Editing a nanobody against a BadM/Rrf2 family regulator

The target is a transcriptional regulator of the BadM/Rrf2 family from Spirochaetota, and the sequence used here may be just one domain of it.

Target sequence: MDRIVAVSDTVNAGIHALALAEANGGSISAREAAERLQVSPSYLAKIMQKLAIKGLLTPTRGLGGGYALTKPAEQISCLEVLTLLEGDLPRRECLFAKAVCRTGTCALRTFCADTEKRLRTALETITVAAVARSF

Starting nanobody (VHH) sequence: EVQLVESGGGLVQAGGSLGLSCSASGLTFSDYIMGWYRQAPGKQREFVARIYIKGATNYADTVKGRFTISRDNAKNTVYLQMNSLKPEDTAVYYCSSKNGGEPTYWGQGTLVTVSS

The two are predicted to dock like this:
């Protein structure tokens, strides 16, 4: 079931894993992060691995494993995390996955475009460091 | 056994400069985030500076523009260059290292005294 304006569970978990790493001195194990976030360790490990492939984390080879931030969380926007995990925000001109209006133009088009713009602006402004201050 | 050993502390006049270093042994240094913390008498230990594995840096607001953290992975050493020192910078300075799920390792500290 698609939400109209929603950050996916994957993006939400990624943002919070990065925030936990910052709060934990810049690095954290996937197991510890999964315990703190109350999510499956295997689920979070996949997300953290993807963030490492995308350059926000680097895997550590030491005892206990884990991941380290590659830069300060203040330099990571929530939009950057979303984009790296799932690509750019979809440009929706309609609330449905396919346009349902016969003319190809929906009366809700301006609402969808404005909502996407507002979400993008908010996510660009909110840093992972701001999220980390909640821990 | 991980060991972090700070050096370079001492007495310096306000407005002066001082360089600290921290030698690390017992770890694969390039895999660790390195940092400096400080503790003034009667106060809690506070963050000063951090250098990430890929070389990015972060500083406490109170030291931005005056302090510079750097690392030399070939020498297993992290540095803190402290310029424009103030009496408020007087503290014991601790080196730290962090890697994933490992506990934070700490040095024994080096005293910096800034006289007015």
């Amino acid at each position: 079931m698609d939400r109209i304006v929603a950050v996916s569970d994957t993006v939400n978990a990624g943002i919070h894993a990065l925030a936990l790493a910052e709060a934990n001195g810049g690095s954290i194990s996937a197991r510890e992060a999964a315990e703190r976030l109350q999510v499956s360790p295997s689920y979070l490990a996949k997300i953290m691995q993807k963030l490492a492939i995308k350059g926000l984390l680097t895997p550590t080879r030491g005892l206990g494993g884990g991941y380290a931030l590659t830069k300060p969380a203040e330099q990571i926007s929530c939009l950057e995390v979303l984009t790296l995990l799932e690509g750019d925000l979809p440009r929706r001109e309609c609330l449905f996955a396919k346009a349902v209006c016969r003319t190809g133009t929906c009366a809700l088009r301006t609402f969808c475009a404005d909502t996407e713009k507002r979400l993008r602006t908010a996510l660009e402004t909110i840093t992972v460091a701001a999220v980390a201050r909640s821990f | 056994e991980v060991q972090l050993v700070e050096s370079g502390g001492g007495l310096v006049q306000a407005g002066g400069s001082l360089g600290l270093s921290c030698s690390a042994s017992g770890l694969t240094f390039s895999d660790y985030i390195m940092g400096w913390y400080r503790q003034a008498p009667g106060k809690q230990r506070e963050f000063v500076a951090r250098i990430y594995i890929k070389g990015a840096t972060n500083y406490a607001d109170t030291v931005k523009g005056r302090f510079t953290i750097s690392r030399d992975n070939a020498k297993n050493t992290v540095y803190l260059q402290m310029n424009s020192l103030k009496p408020e910078d007087t503290a014991v300075y601790y080196c730290s290292s962090k890697n994933g799920g490992e506990p934070t390792y700490w040095g024994q500290g080096t005293l910096v005294t800034v006289s007015s």

The site on the target has two parts. One runs from the helix bearing Glu22 through a glycine turn into a short strand ending at Ser29. The other runs from Thr58 to Glu74, taking in a glycine-rich loop around Arg61, a strand and the loop around Pro72. Residues are numbered sequentially along each chain, not by an antibody scheme.

In the starting design, the nanobody's CDR1 reaches the target's Arg61, Gly26 and Ala68. CDR2 meets Glu22, Gly25, Thr58 and the stretch from Ala68 to Pro72, while CDR3 lies along Ser27 and the glycine-rich loop. Each step edits the best design so far, called the template, and is compared with it. All structures and effects described here come from computation, not from experiment.

The first step, D31F/Y52Q, ranks worse than the starting design. In the template, the nanobody's Asp31 in CDR1 forms a salt bridge with the target's Arg61. Tyr52 in CDR2 hydrogen bonds to the target's Glu22 and rests against Leu69, Lys71 and Pro72. The variant cannot be placed reliably on the target, so its contacts are unknown. Phenylalanine removes a charge and glutamine removes a broad ring, and either loss could be responsible.

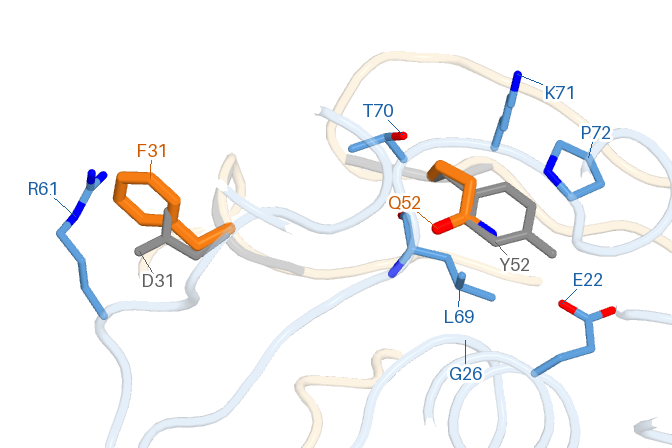
D31F/Y52Q laid onto the template's pose near target Glu22, Arg61 and Leu69 to Pro72, with old side chains gray, new ones orange and target residues blue. Throughout, dashed lines are the polar contacts of just the one model drawn; some don't hold up in repeat predictions, and the text doesn't count them.

G100L, in CDR3, scores below the template. The nanobody's Gly100 makes a backbone hydrogen bond with the target's Ser27, and with leucine in its place the model finds no dependable binding position. A glycine can bring its backbone very close to another chain, so a branched side chain may simply have no room here.

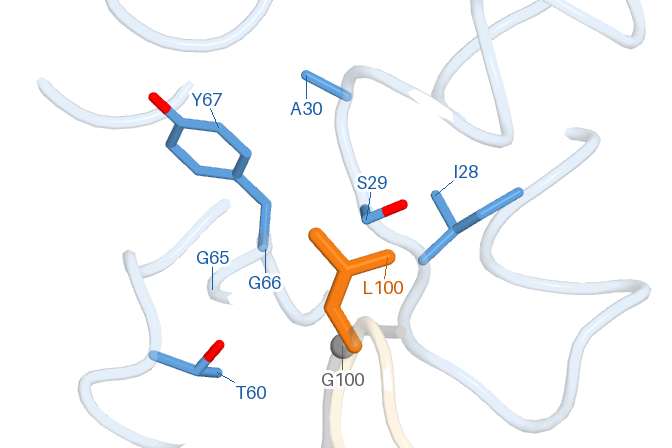
G100L laid onto the template's pose, beside target Ile28, Ser29, Thr60 and Gly65 to Tyr67.

With Y52G/K54R, the nanobody is less likely to bind, by the model. Glycine strips away the ring that covers the target's Leu69, Lys71 and Pro72, while arginine keeps the charge of Lys54, a CDR2 residue lying against the target's Thr70. The variant's placement is uncertain. Losing the ring is the more drastic chemical change, but this step cannot separate the two edits.

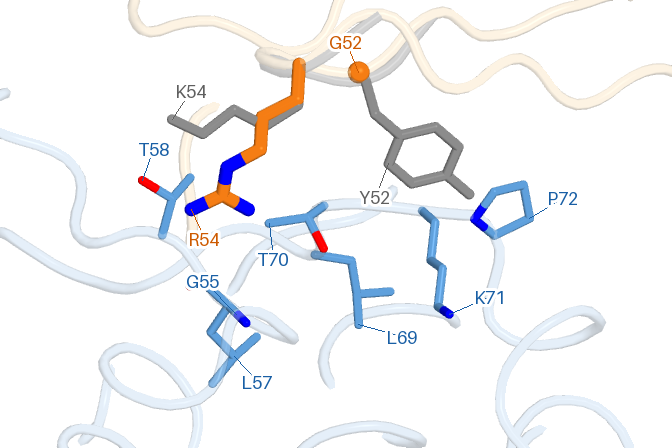
Y52G/K54R laid onto the template's pose, near target Thr58 and Leu69 to Pro72.

T57L ranks better and becomes the new template. The nanobody's Thr57, in CDR2, only grazes the target's Pro72 and Gln75, and leucine likewise just brushes Pro72. Nearby, the nanobody's Lys54 gains a contact with the target's Thr58. The leucine may subtly change how CDR2 sits, but its own contacts do not explain the gain.

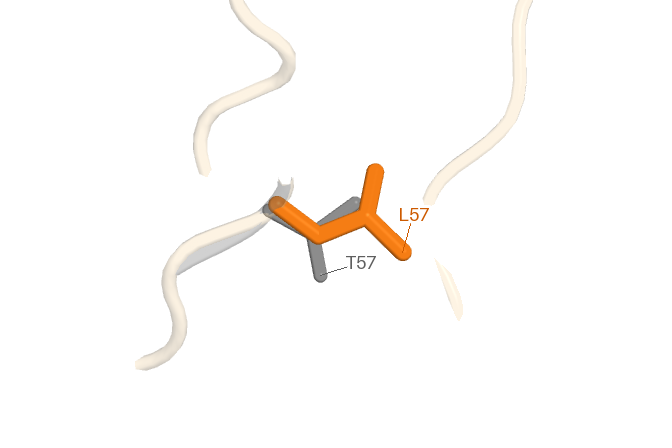
T57L, with no target residue close enough to be drawn.

Y52W scores far below this template. Tryptophan keeps an aromatic ring at the position facing the target's Leu69, Lys71 and Pro72, yet the complex no longer has a well-defined arrangement. Being aromatic is evidently not enough. The larger double ring may fit this surface poorly, and it lacks the hydroxyl that tyrosine can offer to the target's Glu22.

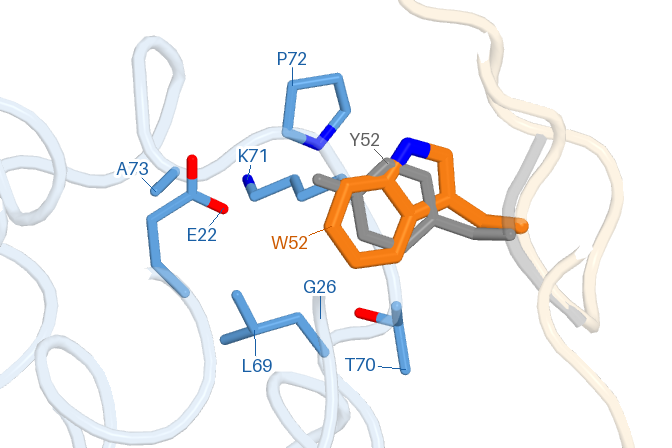
Y52W, with target Glu22, Gly26 and Leu69 to Ala73.

The pair L57Y/G100D is predicted to be very harmful. Leu57 has only a glancing contact with the target's Pro72, whereas Gly100 bonds through its backbone to the target's Ser27. No trustworthy structure emerges for the variant. Aspartate would bring both bulk and charge to a close backbone contact, which makes it a plausible cause, although the tyrosine cannot be cleared.

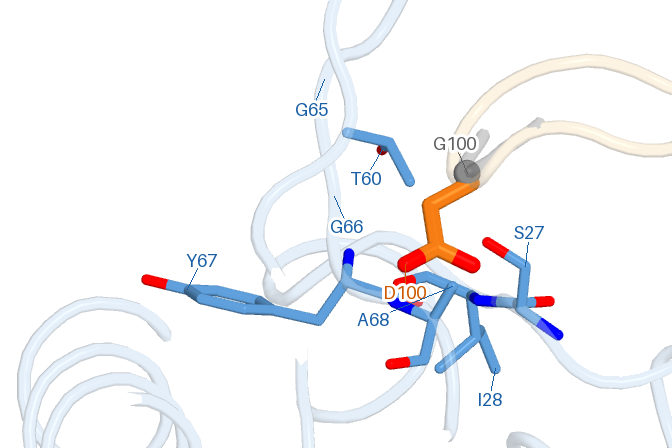
G100D laid onto the template's pose, among target Ser27, Ile28, Thr60 and Gly65 to Ala68.

G100L, now made on the template carrying Leu57, ranks far worse. As before, a design whose glycine hydrogen bonds to the target's Ser27 gives way to one that the model cannot dock with any certainty. The change in CDR2 has apparently done nothing to make room for leucine in CDR3.

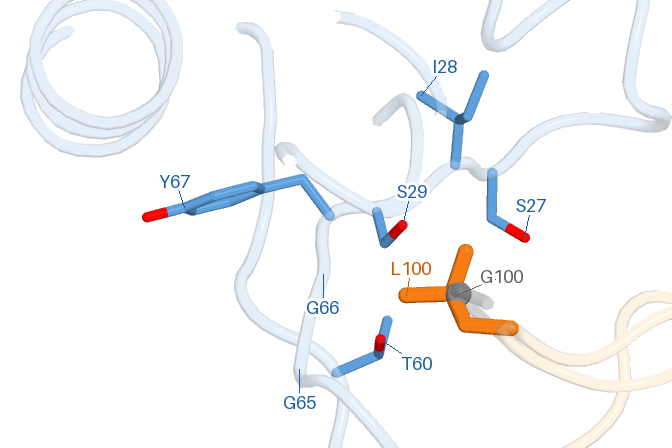
G100L, with target Ser27 to Ser29, Thr60 and Gly65 to Tyr67.

One position along, G101A is predicted to be helpful and is carried forward. The nanobody's Gly101 makes a backbone-to-backbone hydrogen bond with the target's Gly65, whereas alanine sits against the target's Gly62. Its methyl group may suit this loop, whose glycines leave the backbone exposed, and may also stiffen CDR3.

Other contacts shift with it. The nanobody's Tyr52 picks up the target's Thr70, Lys98 meets Gly25, and the hydrogen bond from Asn99 to Thr60 becomes a backbone one. The nanobody's Arg50 loses its salt bridge to Glu22, and Lys54 leaves Thr58. The benefit is thus the net result of several changes.

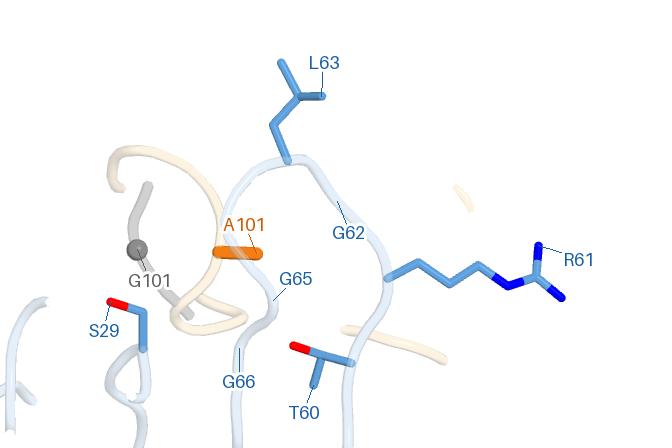
G101A, beside target Thr60 to Leu63, Gly65 and Gly66.

Y52K leaves the nanobody much less likely to bind, by the model. In the current template, Tyr52 spans the target's Leu69, Thr70, Lys71 and Pro72, while the lysine variant has no convincing placement. A thin, flexible chain probably cannot cover that surface as the ring does, and it would put a positive charge beside the target's Lys71.

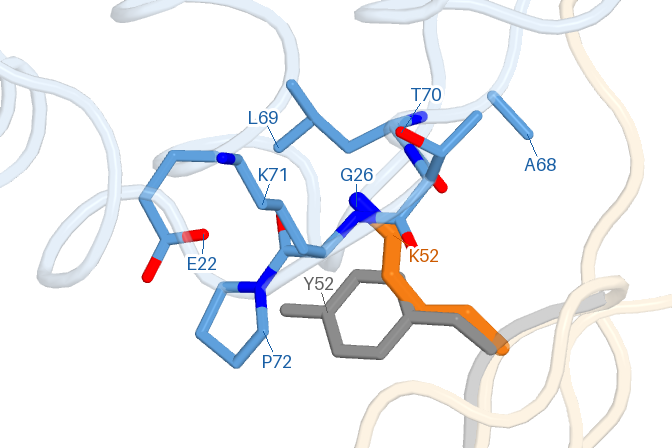
Y52K laid onto the template's pose, near target Glu22 and Ala68 to Pro72.

N58F, in CDR2, scores well below the template. The nanobody's Asn58 touches the target's Pro72, and phenylalanine touches both Pro72 and Glu74. Meanwhile, the nanobody's Ile53 comes away from the target's Thr58, and Lys54 from Thr70. A nonpolar ring is a poor partner for a glutamate, and its bulk may displace the rest of the loop. Reaching more of the target at one position need not improve the whole.

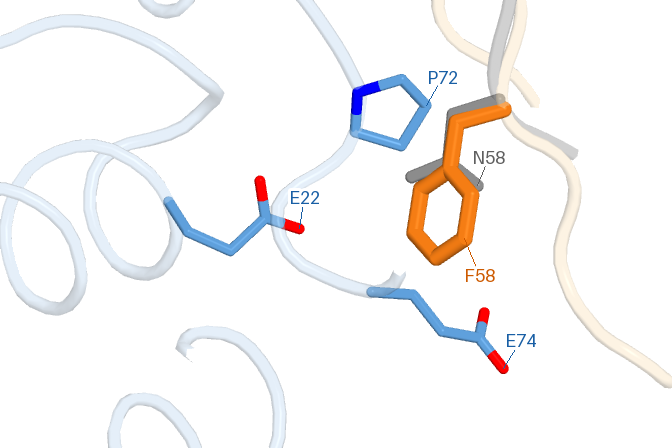
N58F, with target Glu22, Pro72 and Glu74.

T28I/K98H ranks better, and both edits enter the template. At position 28 in CDR1, isoleucine skims the target's Arg61, much as threonine does. At position 98 in CDR3, histidine takes over the lysine's contact with the target's Gly25.

The clearer changes lie elsewhere. The nanobody's Arg50 recovers its salt bridge with the target's Glu22, Asn99 adds a backbone hydrogen bond to Ser27, and Ala101 bonds backbone to backbone with Gly64, although Ile53 loses touch with Thr58. CDR3 may be seated more snugly, but neither edit can be credited on its own.

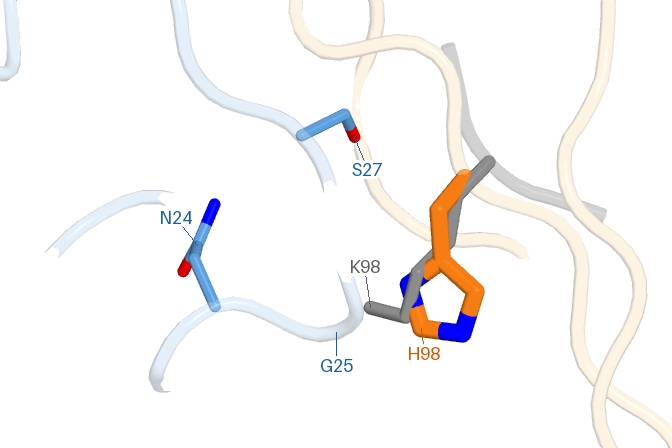
K98H, next to target Asn24, Gly25 and Ser27.

N58K makes the nanobody more likely to bind, by the model, and is kept. Where asparagine only leans on the target's Pro72, lysine lies along Pro72 and Glu74 and forms salt bridges with both Glu22 and Glu74. The nanobody's Ile53 also regains the target's Thr58. Phenylalanine reaches Glu74 too, so the likely difference is chemical: lysine offers a slender carbon chain to the proline and a positive tip to the acidic residues.

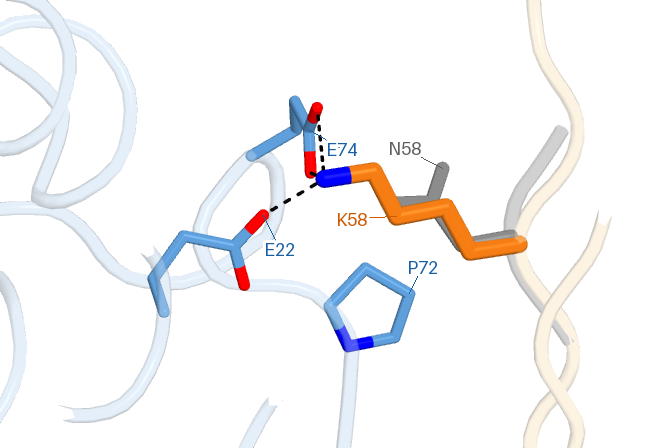
N58K, with target Glu22, Pro72 and Glu74.

I53S ranks far worse than the template. Ile53, in CDR2, rests on the target's Thr58, while the shorter, polar serine keeps no consistent contact. In CDR3, Ala101 also loses its backbone bond to the target's Gly64. The isoleucine's contact has come and gone in earlier templates, so its nonpolar bulk may matter for supporting the loops as well as for touching the target.

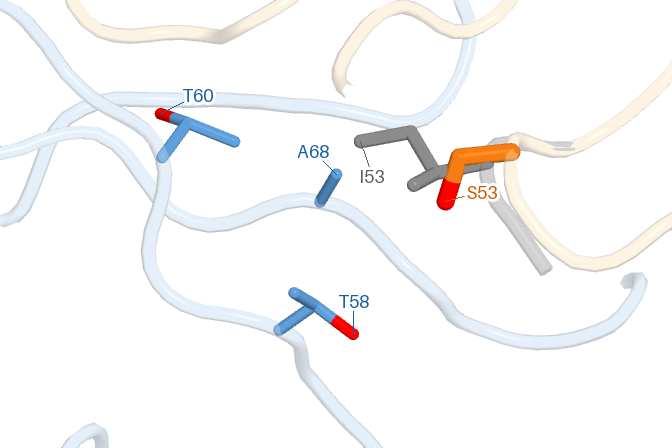
I53S, near target Thr58, Thr60 and Ala68.

G100S is predicted to be strongly harmful. In this template, Gly100 makes backbone hydrogen bonds with the target's Ser27 and Ser29. Serine keeps the first and loses the second, while pressing against the target's Ile28 and Gly66 and hydrogen bonding to Thr60 and the backbone of Gly65.

Elsewhere, the nanobody's His98 gains bonds to the backbone of the target's Asn24 and Ser27, and Lys54 reaches Thr58. However, Ile33 leaves the target's Ala68, Tyr52 leaves Thr70, and Asn99 loses its backbone bond to Ser27. The new contacts probably reflect a loop pushed out of its preferred position.

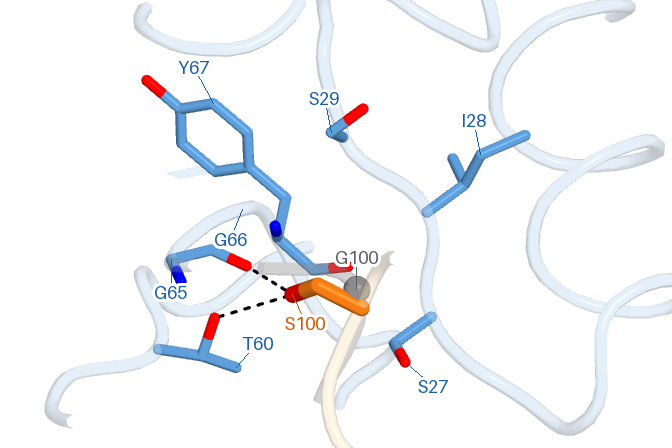
G100S, among target Ser27 to Ser29, Thr60 and Gly65 to Tyr67.

G100A also scores far below the template. Alanine retains the backbone bond to the target's Ser27 and sits against Ser27 and Ile28, but the bond to Ser29 is again gone. The neighbouring Asn99 loses its backbone bonds to the target's Ser27 and Thr60, and Tyr52 loses Thr70, while Lys54 gains Thr58. Even a methyl group seems too much here, whether through crowding or because the backbone needs a shape that glycine adopts most easily.

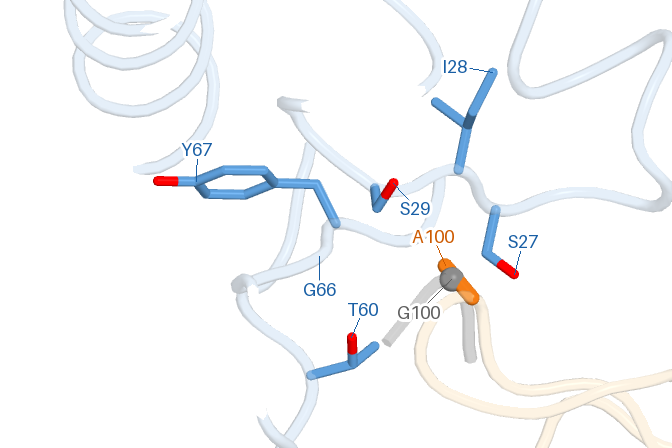
G100A, with target Ser27 to Ser29, Thr60, Gly66 and Tyr67.

With D31L, the design ranks far worse. The nanobody's Asp31 lies against the target's Arg61, forms a salt bridge with it and hydrogen bonds to its backbone. Leucine still touches the arginine but can make neither polar interaction. The nanobody's Ile53 also loses the target's Thr58, and Ala101 loses both its packing and its backbone bond with Gly64. This suggests that the aspartate helps hold the target's glycine-rich loop where CDR3 can meet it.

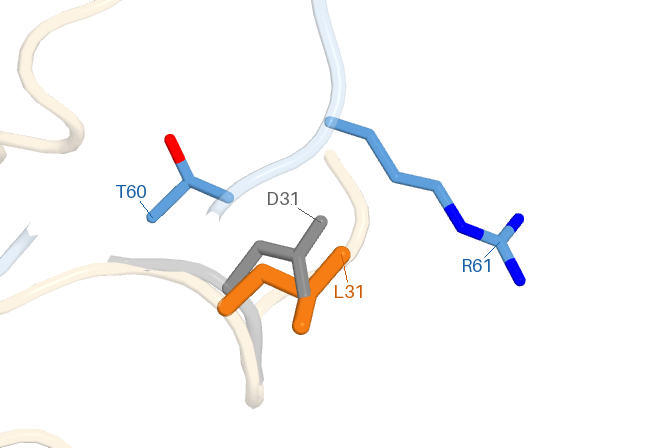
D31L, with target Thr60 and Arg61.

The best design overall is the template reached with N58K, which carries T28I/T57L/N58K/K98H/G101A. It ranks far better than the starting design and its interface is modelled with confidence, though whether it really binds is unknown.

Final nanobody sequence: EVQLVESGGGLVQAGGSLGLSCSASGLIFSDYIMGWYRQAPGKQREFVARIYIKGALKYADTVKGRFTISRDNAKNTVYLQMNSLKPEDTAVYYCSSHNGAEPTYWGQGTLVTVSS

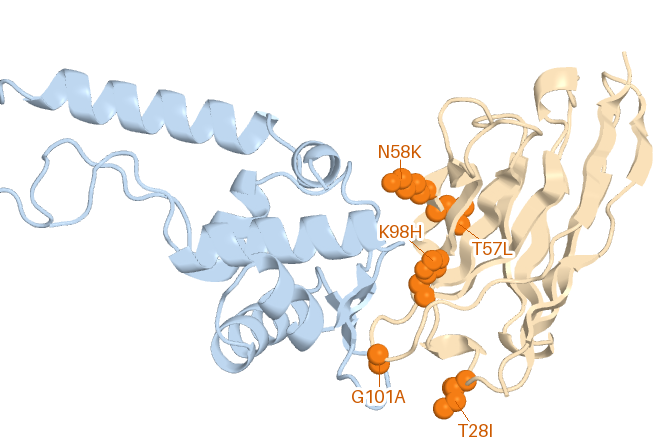
The whole final complex, with the target pale blue, the nanobody pale orange and the side chains that differ from the start as orange spheres.

Against this target, the predictions favor a binder with matching charges on both sides of the site. The nanobody's Asp31 pairs with the target's Arg61, while Arg50 and Lys58 meet Glu22, and Lys58 also reaches Glu74. Between them, the model prefers tyrosine at position 52, covering the target's Leu69 to Pro72, and nonpolar bulk at position 53, beside Thr58. Ile33 adds packing on the target's Gly26 and Ala68, though neither it nor Arg50 is tested by an edit.

In CDR3, the predictions favor close backbone contact. The nanobody's Asn99 bonds to the target's Ser27, Thr60 and Arg61, a glycine at position 100 bonds to Ser27 and Ser29, and a small alanine at position 101 lies against Gly62 and Gly64. Leu57 helps for reasons that remain unclear, and Ile28 and His98 are supported only as a pair. The changes to avoid, by the model, are adding a side chain at position 100, replacing Tyr52, shrinking Ile53 to a small polar residue, and putting nonpolar groups at positions 31 and 58, where the target presents a charge.